# Side-chain replacements in a nanobody against a thioesterase domain-containing protein

The target is a thioesterase domain-containing protein from Pseudomonadota: MTGDTSPQTLIQTLGQHRLVLMEGGRAVIEYMAGMHMCHSGGVVQGGFVTGWIDAAMAHAVMSSAGRDVAPMSLDVKVSFFAPARPGLVVAEGWIEKGGKSTCFTEGVLRDGQGNVLAKASSTIRLIPLAKVEAGSRAALA

The starting nanobody, numbered sequentially along its chain: QVQLQESGGGLVQAGGSLRLSCAASGSIDSTYLMGWYRQAPGKQREFVAISYLSTRYSAGSVKGRFTISRDNAKNTVYLQMNSLEPEDTAVYYCNVRRGYDDYWGQGTQVTVSA

The predicted pose of the binder on its target:
């Protein structure tokens, strides 16, 4: 009957297990896929797969552009090659081509054995955090 | 094509040390991730350590005991394993990857006796 009723964070909802790497325009994030993410039959819903690779691609951008920007995904395209199932999955994202305000990223999801489950690409816009914070304060004033 | 050759595994008593090596043949450079994974009997393969650019990162279960290092001139990655415990018994796999490239070694057995 008793349980934790605190709101789950995005990291908890996605099942993030470990941020392995975030450097040089590349990121690797381990996730633990659970049964609650699955359709009947034990296959992870494509939305979670998309969320995992999208997060890795965004982290790759943050690793290169520093922590003074906010990444905003303009698109994410995912090709699903094989089902993701409960257990360890590993998302990797990297900057394929960077620009001043726009980065083009690629990503991949693998299972715990290294088999590719899905590939993705994304266009990510960089927004300076100072502008976001100033705009938020102005709106609240 | 990239081929990986692990070496340095073996039998060691608890508290002992081993150093694993993985030499990569073929065209790789400093932009490839090089690392170590392990698989104990009946368990899933798990992350141990990774080396990429300035990053040297080890899983929490081995942090402080295992140290990854890399010699880019020799395309070789090392895993220094100190204070070994029976729970470290596993086949240790070298992994080299960049984006869609993903190469694995055949593995080297590490057995830690009580």
């Amino acid at each position: 009957m008793t349980g934790d009723t605190s709101p789950q964070t995005l990291i908890q909802t996605l099942g993030q297990h470990r941020l392995v790497l975030m450097e040089g325009g590349r990121a690797v994030i381990e996730y633990m896929a659970g049964m609650h993410m699955c359709h009947s039959g034990g296959v992870v819903q494509g939305g979670f797969v998309t969320g995992w690779i999208d997060a890795a691609m965004a982290h790759a951008v943050m690793s290169s552009a520093g922590r003074d920007v906010a990444p905003m995904s303009l698109d994410v395209k995912v090709s699903f090659f094989a089902p993701a199932r409960p257990g360890l999955v590993v998302a990797e994202g990297w900057i394929e081509k960077g620009g001043k305000s726009t980065c083009f990223t690629e990503g991949v999801l693998r299972d715990g054995q290294g088999n590719v489950l899905a590939k993705a690409s994304s266009t990510i816009r960089l927004i300076p955090l100072a502008k976001v914070e100033a705009g938020s304060r102005a709106a609240l004033a | 094509q990239v081929q990986l050759q692990e070496s340095g595994g073996g039998l060691v008593q608890a508290g002992g040390s081993l150093r694993l090596s993985c030499a990569a043949s073929g065209s790789i450079d400093s932009t490839y991730l090089m690392g170590w994974y392990r698989q104990a009997p009946g368990k899933q393969r798990e992350f141990v350590a990774i080396s990429y650019l300035s990053t040297r990162y080890s899983a929490g279960s081995v942090k402080g005991r295992f140290t990854i290092s890399r010699d880019n001139a020799k395309n070789t990655v090392y895993l220094q394993m100190n204070s070994l415990e029976p729970e470290d018994t596993a086949v240790y796999y070298c992994n080299v990857r960049r984006g869609y490239d993903d190469y694995w070694g055949q593995g080297t057995q590490v057995t830690v006796s009580a």

All structures and binding effects described here are computed predictions that only experiments could confirm.

Step 1. The starting nanobody, our first template, receives aspartate in place of Tyr57, a CDR2 residue that rests against target Arg18 and Val20. This is expected to hurt badly, and the template is kept. The variant cannot be placed reliably on the target, perhaps because a short carboxylate cannot cover the surface that the ring does, even with an arginine nearby.

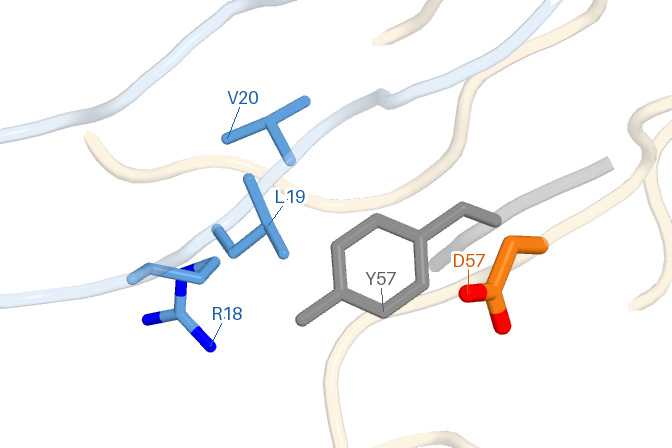
Aspartate (orange) in place of Tyr57 (gray), with target Arg18, Leu19 and Val20 (blue). Dashes in these pictures mark polar contacts in a single prediction; only those that persist from model to model count as bonds in the text.

Step 2. Valine goes in place of Tyr52 in CDR2, which lies against target Leu21 and Arg26 and hydrogen bonds to the latter. The result is a far poorer predicted binder and is dropped. No dependable binding geometry emerges; valine probably lacks the ring's reach, and it has no hydroxyl.

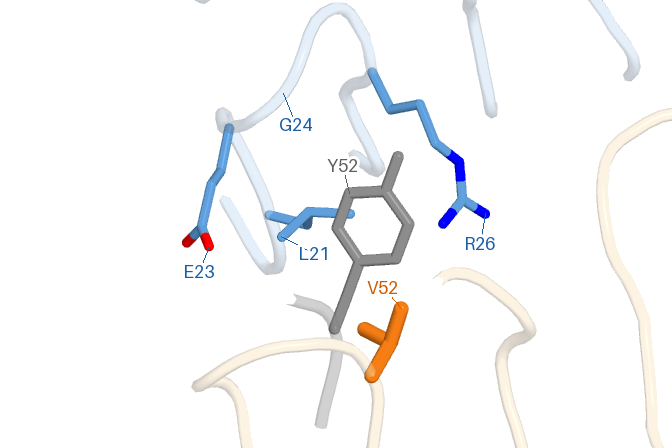
Valine in place of Tyr52, with target Leu21, Glu23, Gly24 and Arg26.

Step 3. Arginine in place of Leu53 in CDR2 comes with glutamine in place of Asp102 in CDR3. The leucine touches target Glu23, and the aspartate forms a salt bridge with target Arg110. The pair is expected to help and enters the template. Arg53 meets target Glu23 and Gly24, while Gln102 hydrogen bonds to target Arg110 and the Gly114 backbone. Binder Tyr52 also gains a hydrogen bond to the target's Gly24 backbone, and binder Arg97 a salt bridge with target Glu92. This wider network may outweigh the lost salt bridge, though neither replacement can be credited alone.

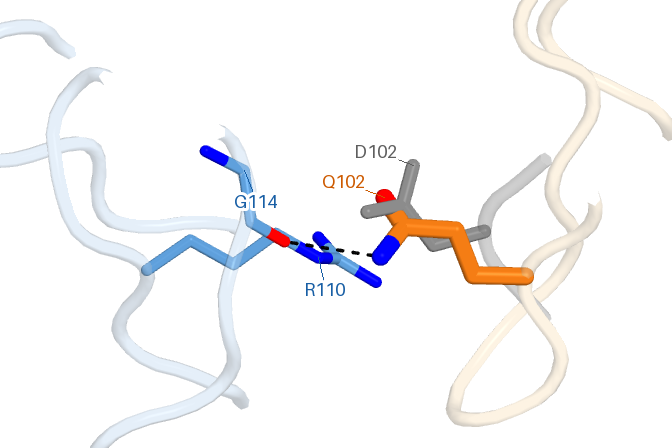
Glutamine in place of Asp102, with target Arg110 and Gly114.

Step 4. Proline is tried in place of Tyr57, which now hydrogen bonds to target Arg18 as well as lying against it and Val20. This gives a poorer predicted binder, so tyrosine stays. Proline makes no lasting contact, binder Ser54 loses its hydrogen bonds to target Glu23, and binder Thr55 leaves target Leu21. The constrained backbone may disturb this whole stretch of CDR2.

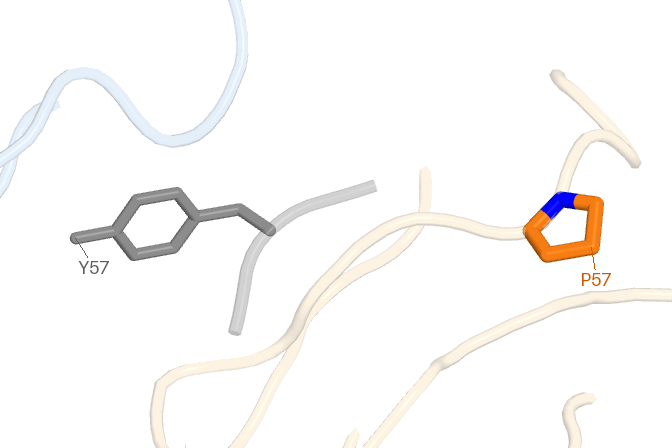
Proline in place of Tyr57, with the old binder laid onto the new pose.

Step 5. Tryptophan goes in place of Thr55, a CDR2 residue that touches target Leu21 and hydrogen bonds to target Glu23 through both backbone and side chain. The replacement is expected to hurt greatly and is discarded. Tryptophan spreads over target Val20, Leu21, Met22 and Glu23, still bonding to the last, and binder Tyr57 gains a hydrogen bond to target Glu30. However, the backbone bonds from binder positions 54 and 55 to Glu23 disappear, suggesting that they matter more than added surface.

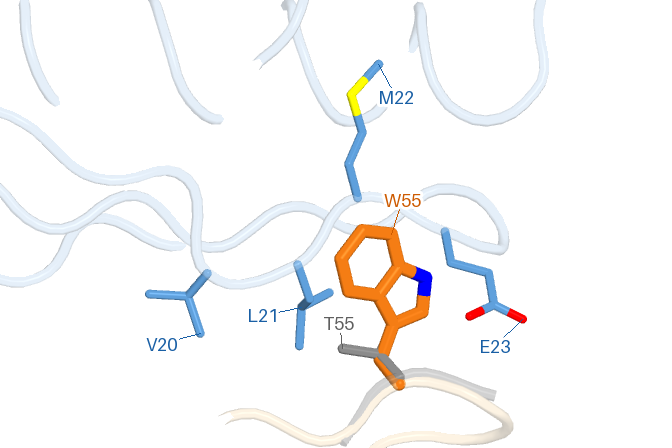
Tryptophan in place of Thr55, with target Val20, Leu21, Met22 and Glu23.

Step 6. Aspartate is put in place of Tyr52, which in this template contacts target Leu21, Glu23 and Arg26 and hydrogen bonds to the Gly24 backbone. A much poorer predicted binder results, and the template stands. Its position on the target is uncertain, but losing the ring and bringing a negative charge near Glu23 are both plausible costs.

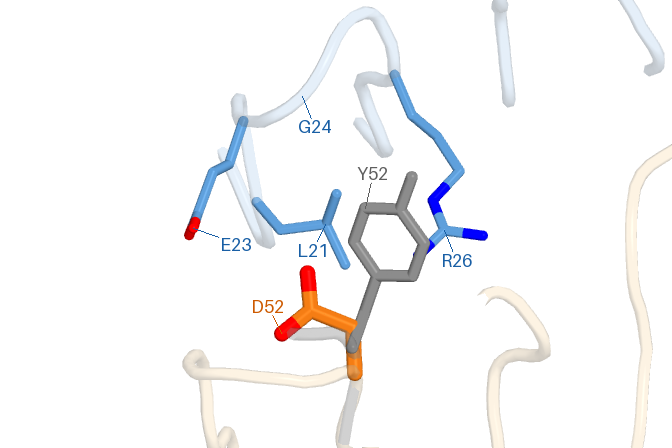
Aspartate in place of Tyr52, with target Leu21, Glu23, Gly24 and Arg26.

Step 7. CDR1 takes serine in place of Thr31, which only grazes target Arg26. The variant is a better predicted binder and becomes the template. Serine, smaller by a methyl group, makes the same marginal contact, so the contacts do not explain the gain.

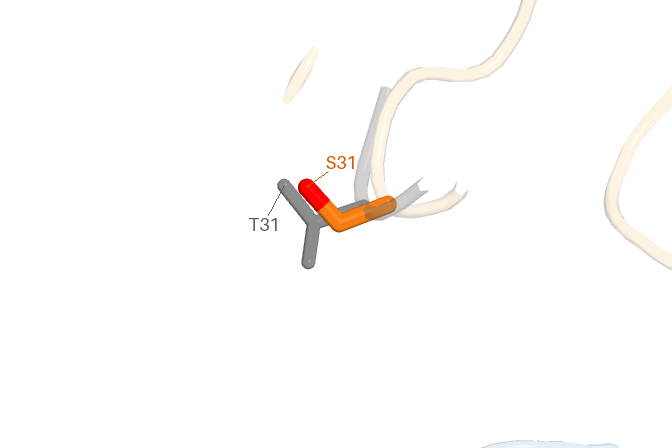
Serine in place of Thr31 in the binder.

Step 8. Methionine goes in place of Tyr100 in CDR3. The tyrosine sits against target Trp94, Glu106 and Lys119, with hydrogen bonds to Glu106 and the Ala120 backbone. This replacement is expected to help and is carried forward. Methionine settles against different target residues: Phe81, Val108 and Val116. Its flexible, nonpolar chain probably suits this hydrophobic patch well enough to make up for the lost hydrogen bonds.

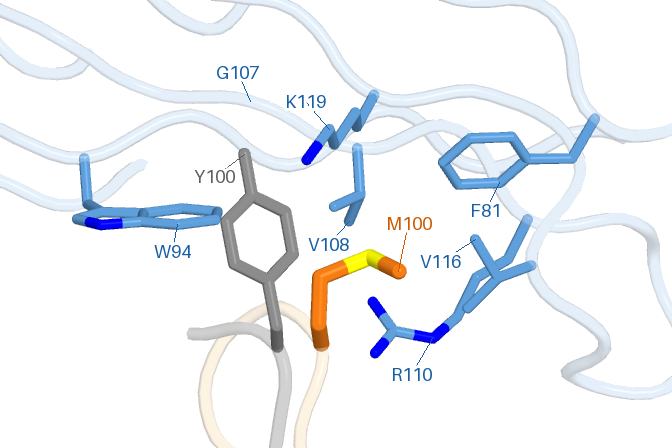
Methionine in place of Tyr100, with target residues including Phe81, Trp94, Val108 and Val116.

Step 9. Alanine is tried in place of Gly99 in CDR3, whose backbone hydrogen bonds to target Arg110. The added methyl group is expected to hurt severely, so glycine remains. Alanine keeps that bond and touches target Trp94, and binder Tyr52 gains a bond to the target's Gly24 backbone, but binder Met100 loses target Phe81. The loop may need glycine's small size or backbone freedom to seat the methionine.

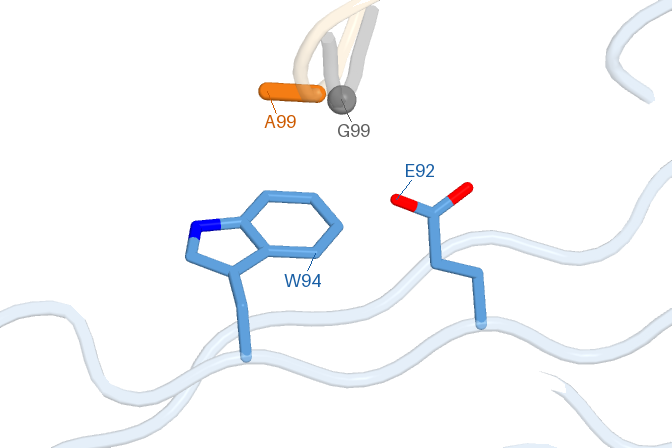
Alanine in place of Gly99, with target Glu92 and Trp94.

Step 10. Isoleucine in place of Thr55 is combined with tryptophan in place of Gln102. The threonine touches target Leu21 and bonds to Glu23, while the glutamine bonds to target Arg110 and the Gly114 backbone. Together the replacements make a far poorer predicted binder, and neither is kept. The complex cannot be modelled with confidence. Larger, hydrophobic side chains probably disrupt hydrogen bonding, but their separate effects are unknown.

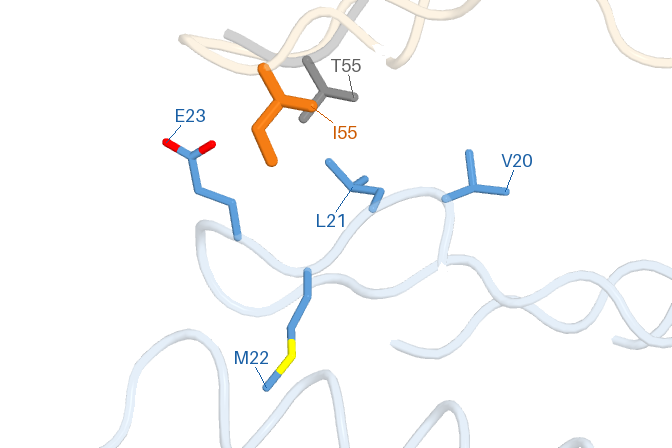
Isoleucine in place of Thr55, with target Val20, Leu21, Met22 and Glu23.

Step 11. Threonine goes in place of Asp101, a CDR3 residue in faint contact with target Arg110. Predicted binding is essentially unchanged, and the template keeps aspartate. Threonine finds no consistent partner on the target, which suggests that this side chain contributes little to the interface.

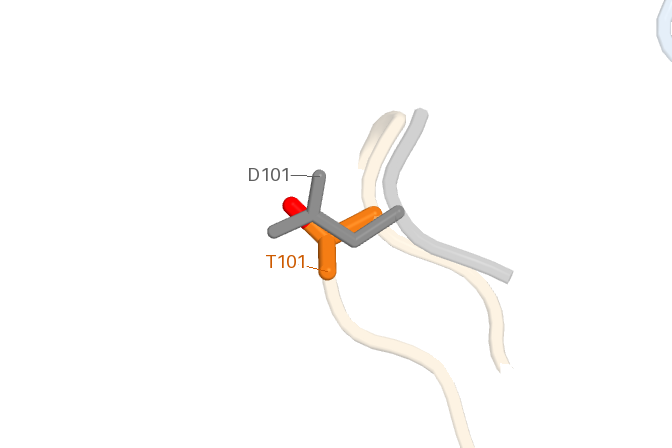
Threonine in place of Asp101 in the binder.

Step 12. Proline in place of Thr55 accompanies tyrosine in place of Arg98 in CDR3. The threonine engages target Leu21 and Glu23, whereas the arginine just brushes target Arg26. The combination is expected to hurt considerably and is set aside. Pro55 holds no stable contact, and Tyr98 only skims target Arg26, Trp94 and Glu96. Binder Arg53 also loses target Gly24, and binder Tyr57 loses target Arg18 and Val20. Proline has neither a backbone NH nor a hydroxyl to offer Glu23, which could loosen CDR2, although the new tyrosine may share the blame.

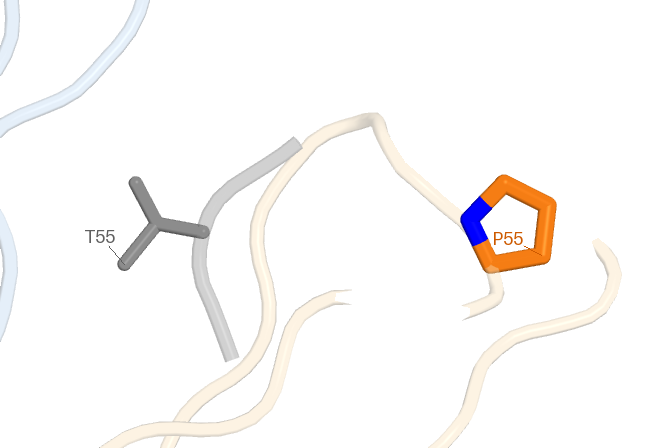
Proline in place of Thr55, with the old binder laid onto the new pose.

Step 13. CDR1 receives tyrosine in place of Leu33, which leans on target Arg26. This variant is a much poorer predicted binder, so leucine is retained. Tyrosine reaches target Arg26, Val28 and Glu92 and hydrogen bonds to Glu92, but binder Arg97 loses its salt bridge to that glutamate. Binder Arg98 also comes up against the similarly charged target Arg26. The electrostatic cost probably exceeds the value of the extra contact.

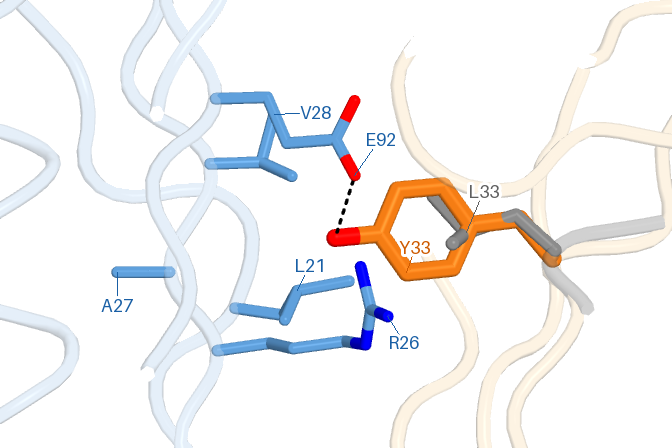
Tyrosine in place of Leu33, with target residues including Arg26, Val28 and Glu92.

Step 14. Glycine in place of Arg53 is paired with aspartate in place of Gln102. The arginine lies along target Glu23 and Gly24, and the glutamine bonds to target Arg110 and the Gly114 backbone. These replacements are expected to hurt substantially, leaving the template as it is. Only slight contacts survive, Gly53 with Glu23 and Asp102 with Arg110 and Gly114, and the original salt bridge does not return. Lost reach at either position, or both, may be responsible.

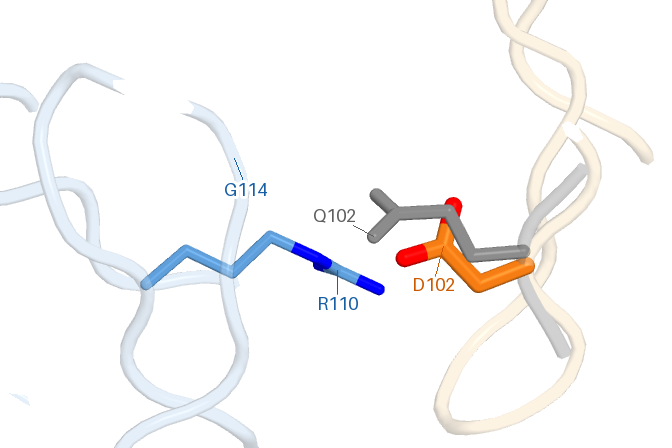
Aspartate in place of Gln102, with target Arg110 and Gly114.

Step 15. Glutamate in place of Tyr52 comes with histidine in place of Arg53. The tyrosine contacts target Leu21, Glu23 and Arg26, hydrogen bonding to Arg26, and the arginine touches target Glu23 and Gly24. The outcome is a far poorer predicted binder, which is not adopted. No trustworthy arrangement of the complex is found. Removing the ring and making CDR2 more negative beside Glu23 are likely causes, though the two replacements cannot be separated.

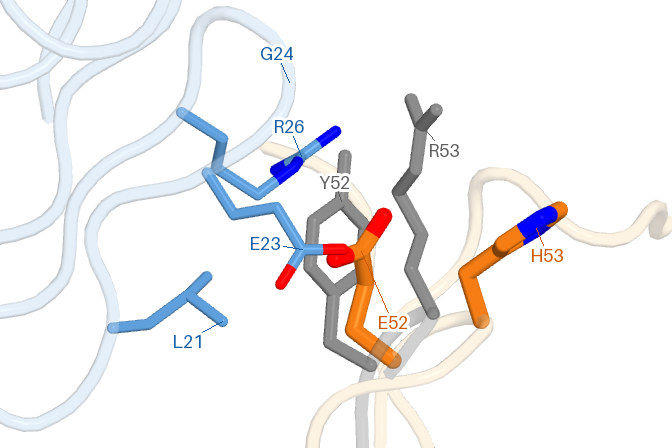
Glutamate in place of Tyr52 and histidine in place of Arg53, with target Leu21, Glu23, Gly24 and Arg26.

The best design carries Ser31, Arg53, Met100 and Gln102. It is a far better predicted binder than the starting nanobody, with a confidently modelled interface.

Its sequence is: QVQLQESGGGLVQAGGSLRLSCAASGSIDSSYLMGWYRQAPGKQREFVAISYRSTRYSAGSVKGRFTISRDNAKNTVYLQMNSLEPEDTAVYYCNVRRGMDQYWGQGTQVTVSA

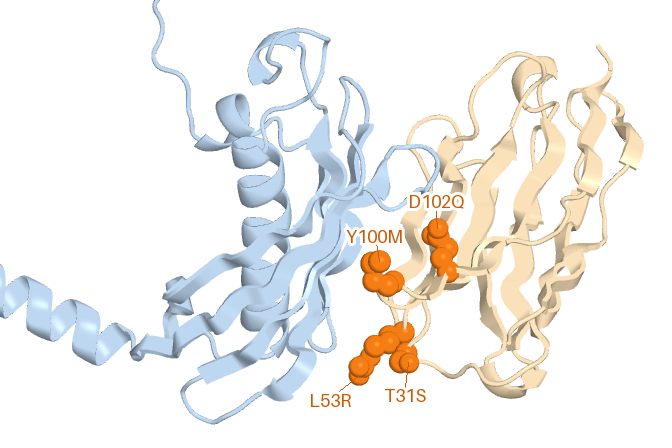
The final complex, with the target pale blue, the binder pale orange and the side chains that differ from the start as orange spheres.

Against this target, the predictions favor a CDR2 with tyrosines at positions 52 and 57, the first covering target Leu21, Glu23 and Arg26, the second target Arg18 and Val20. Between them, the small hydroxyl residues Ser54 and Thr55 hold target Glu23 through backbone and side-chain hydrogen bonds. Arg53 is favored together with Gln102, a neutral polar residue that reaches target Arg110 and Gly114.

Elsewhere in CDR3, the predictions favor glycine at 99, a flexible hydrophobic side chain at 100 for target Phe81, Val108 and Val116, and an intact salt bridge from Arg97 to target Glu92. In CDR1 they prefer serine at 31 and leucine over tyrosine at 33. Framework Tyr37, Gln44 and Arg45 meet the target loop around Gln113 but remain untested. The changes to avoid, on these predictions, are small or acidic substitutes for the CDR2 tyrosines, proline at 55 or 57, and added bulk at 33, 55 or 99, where new contacts can come at the expense of existing ones.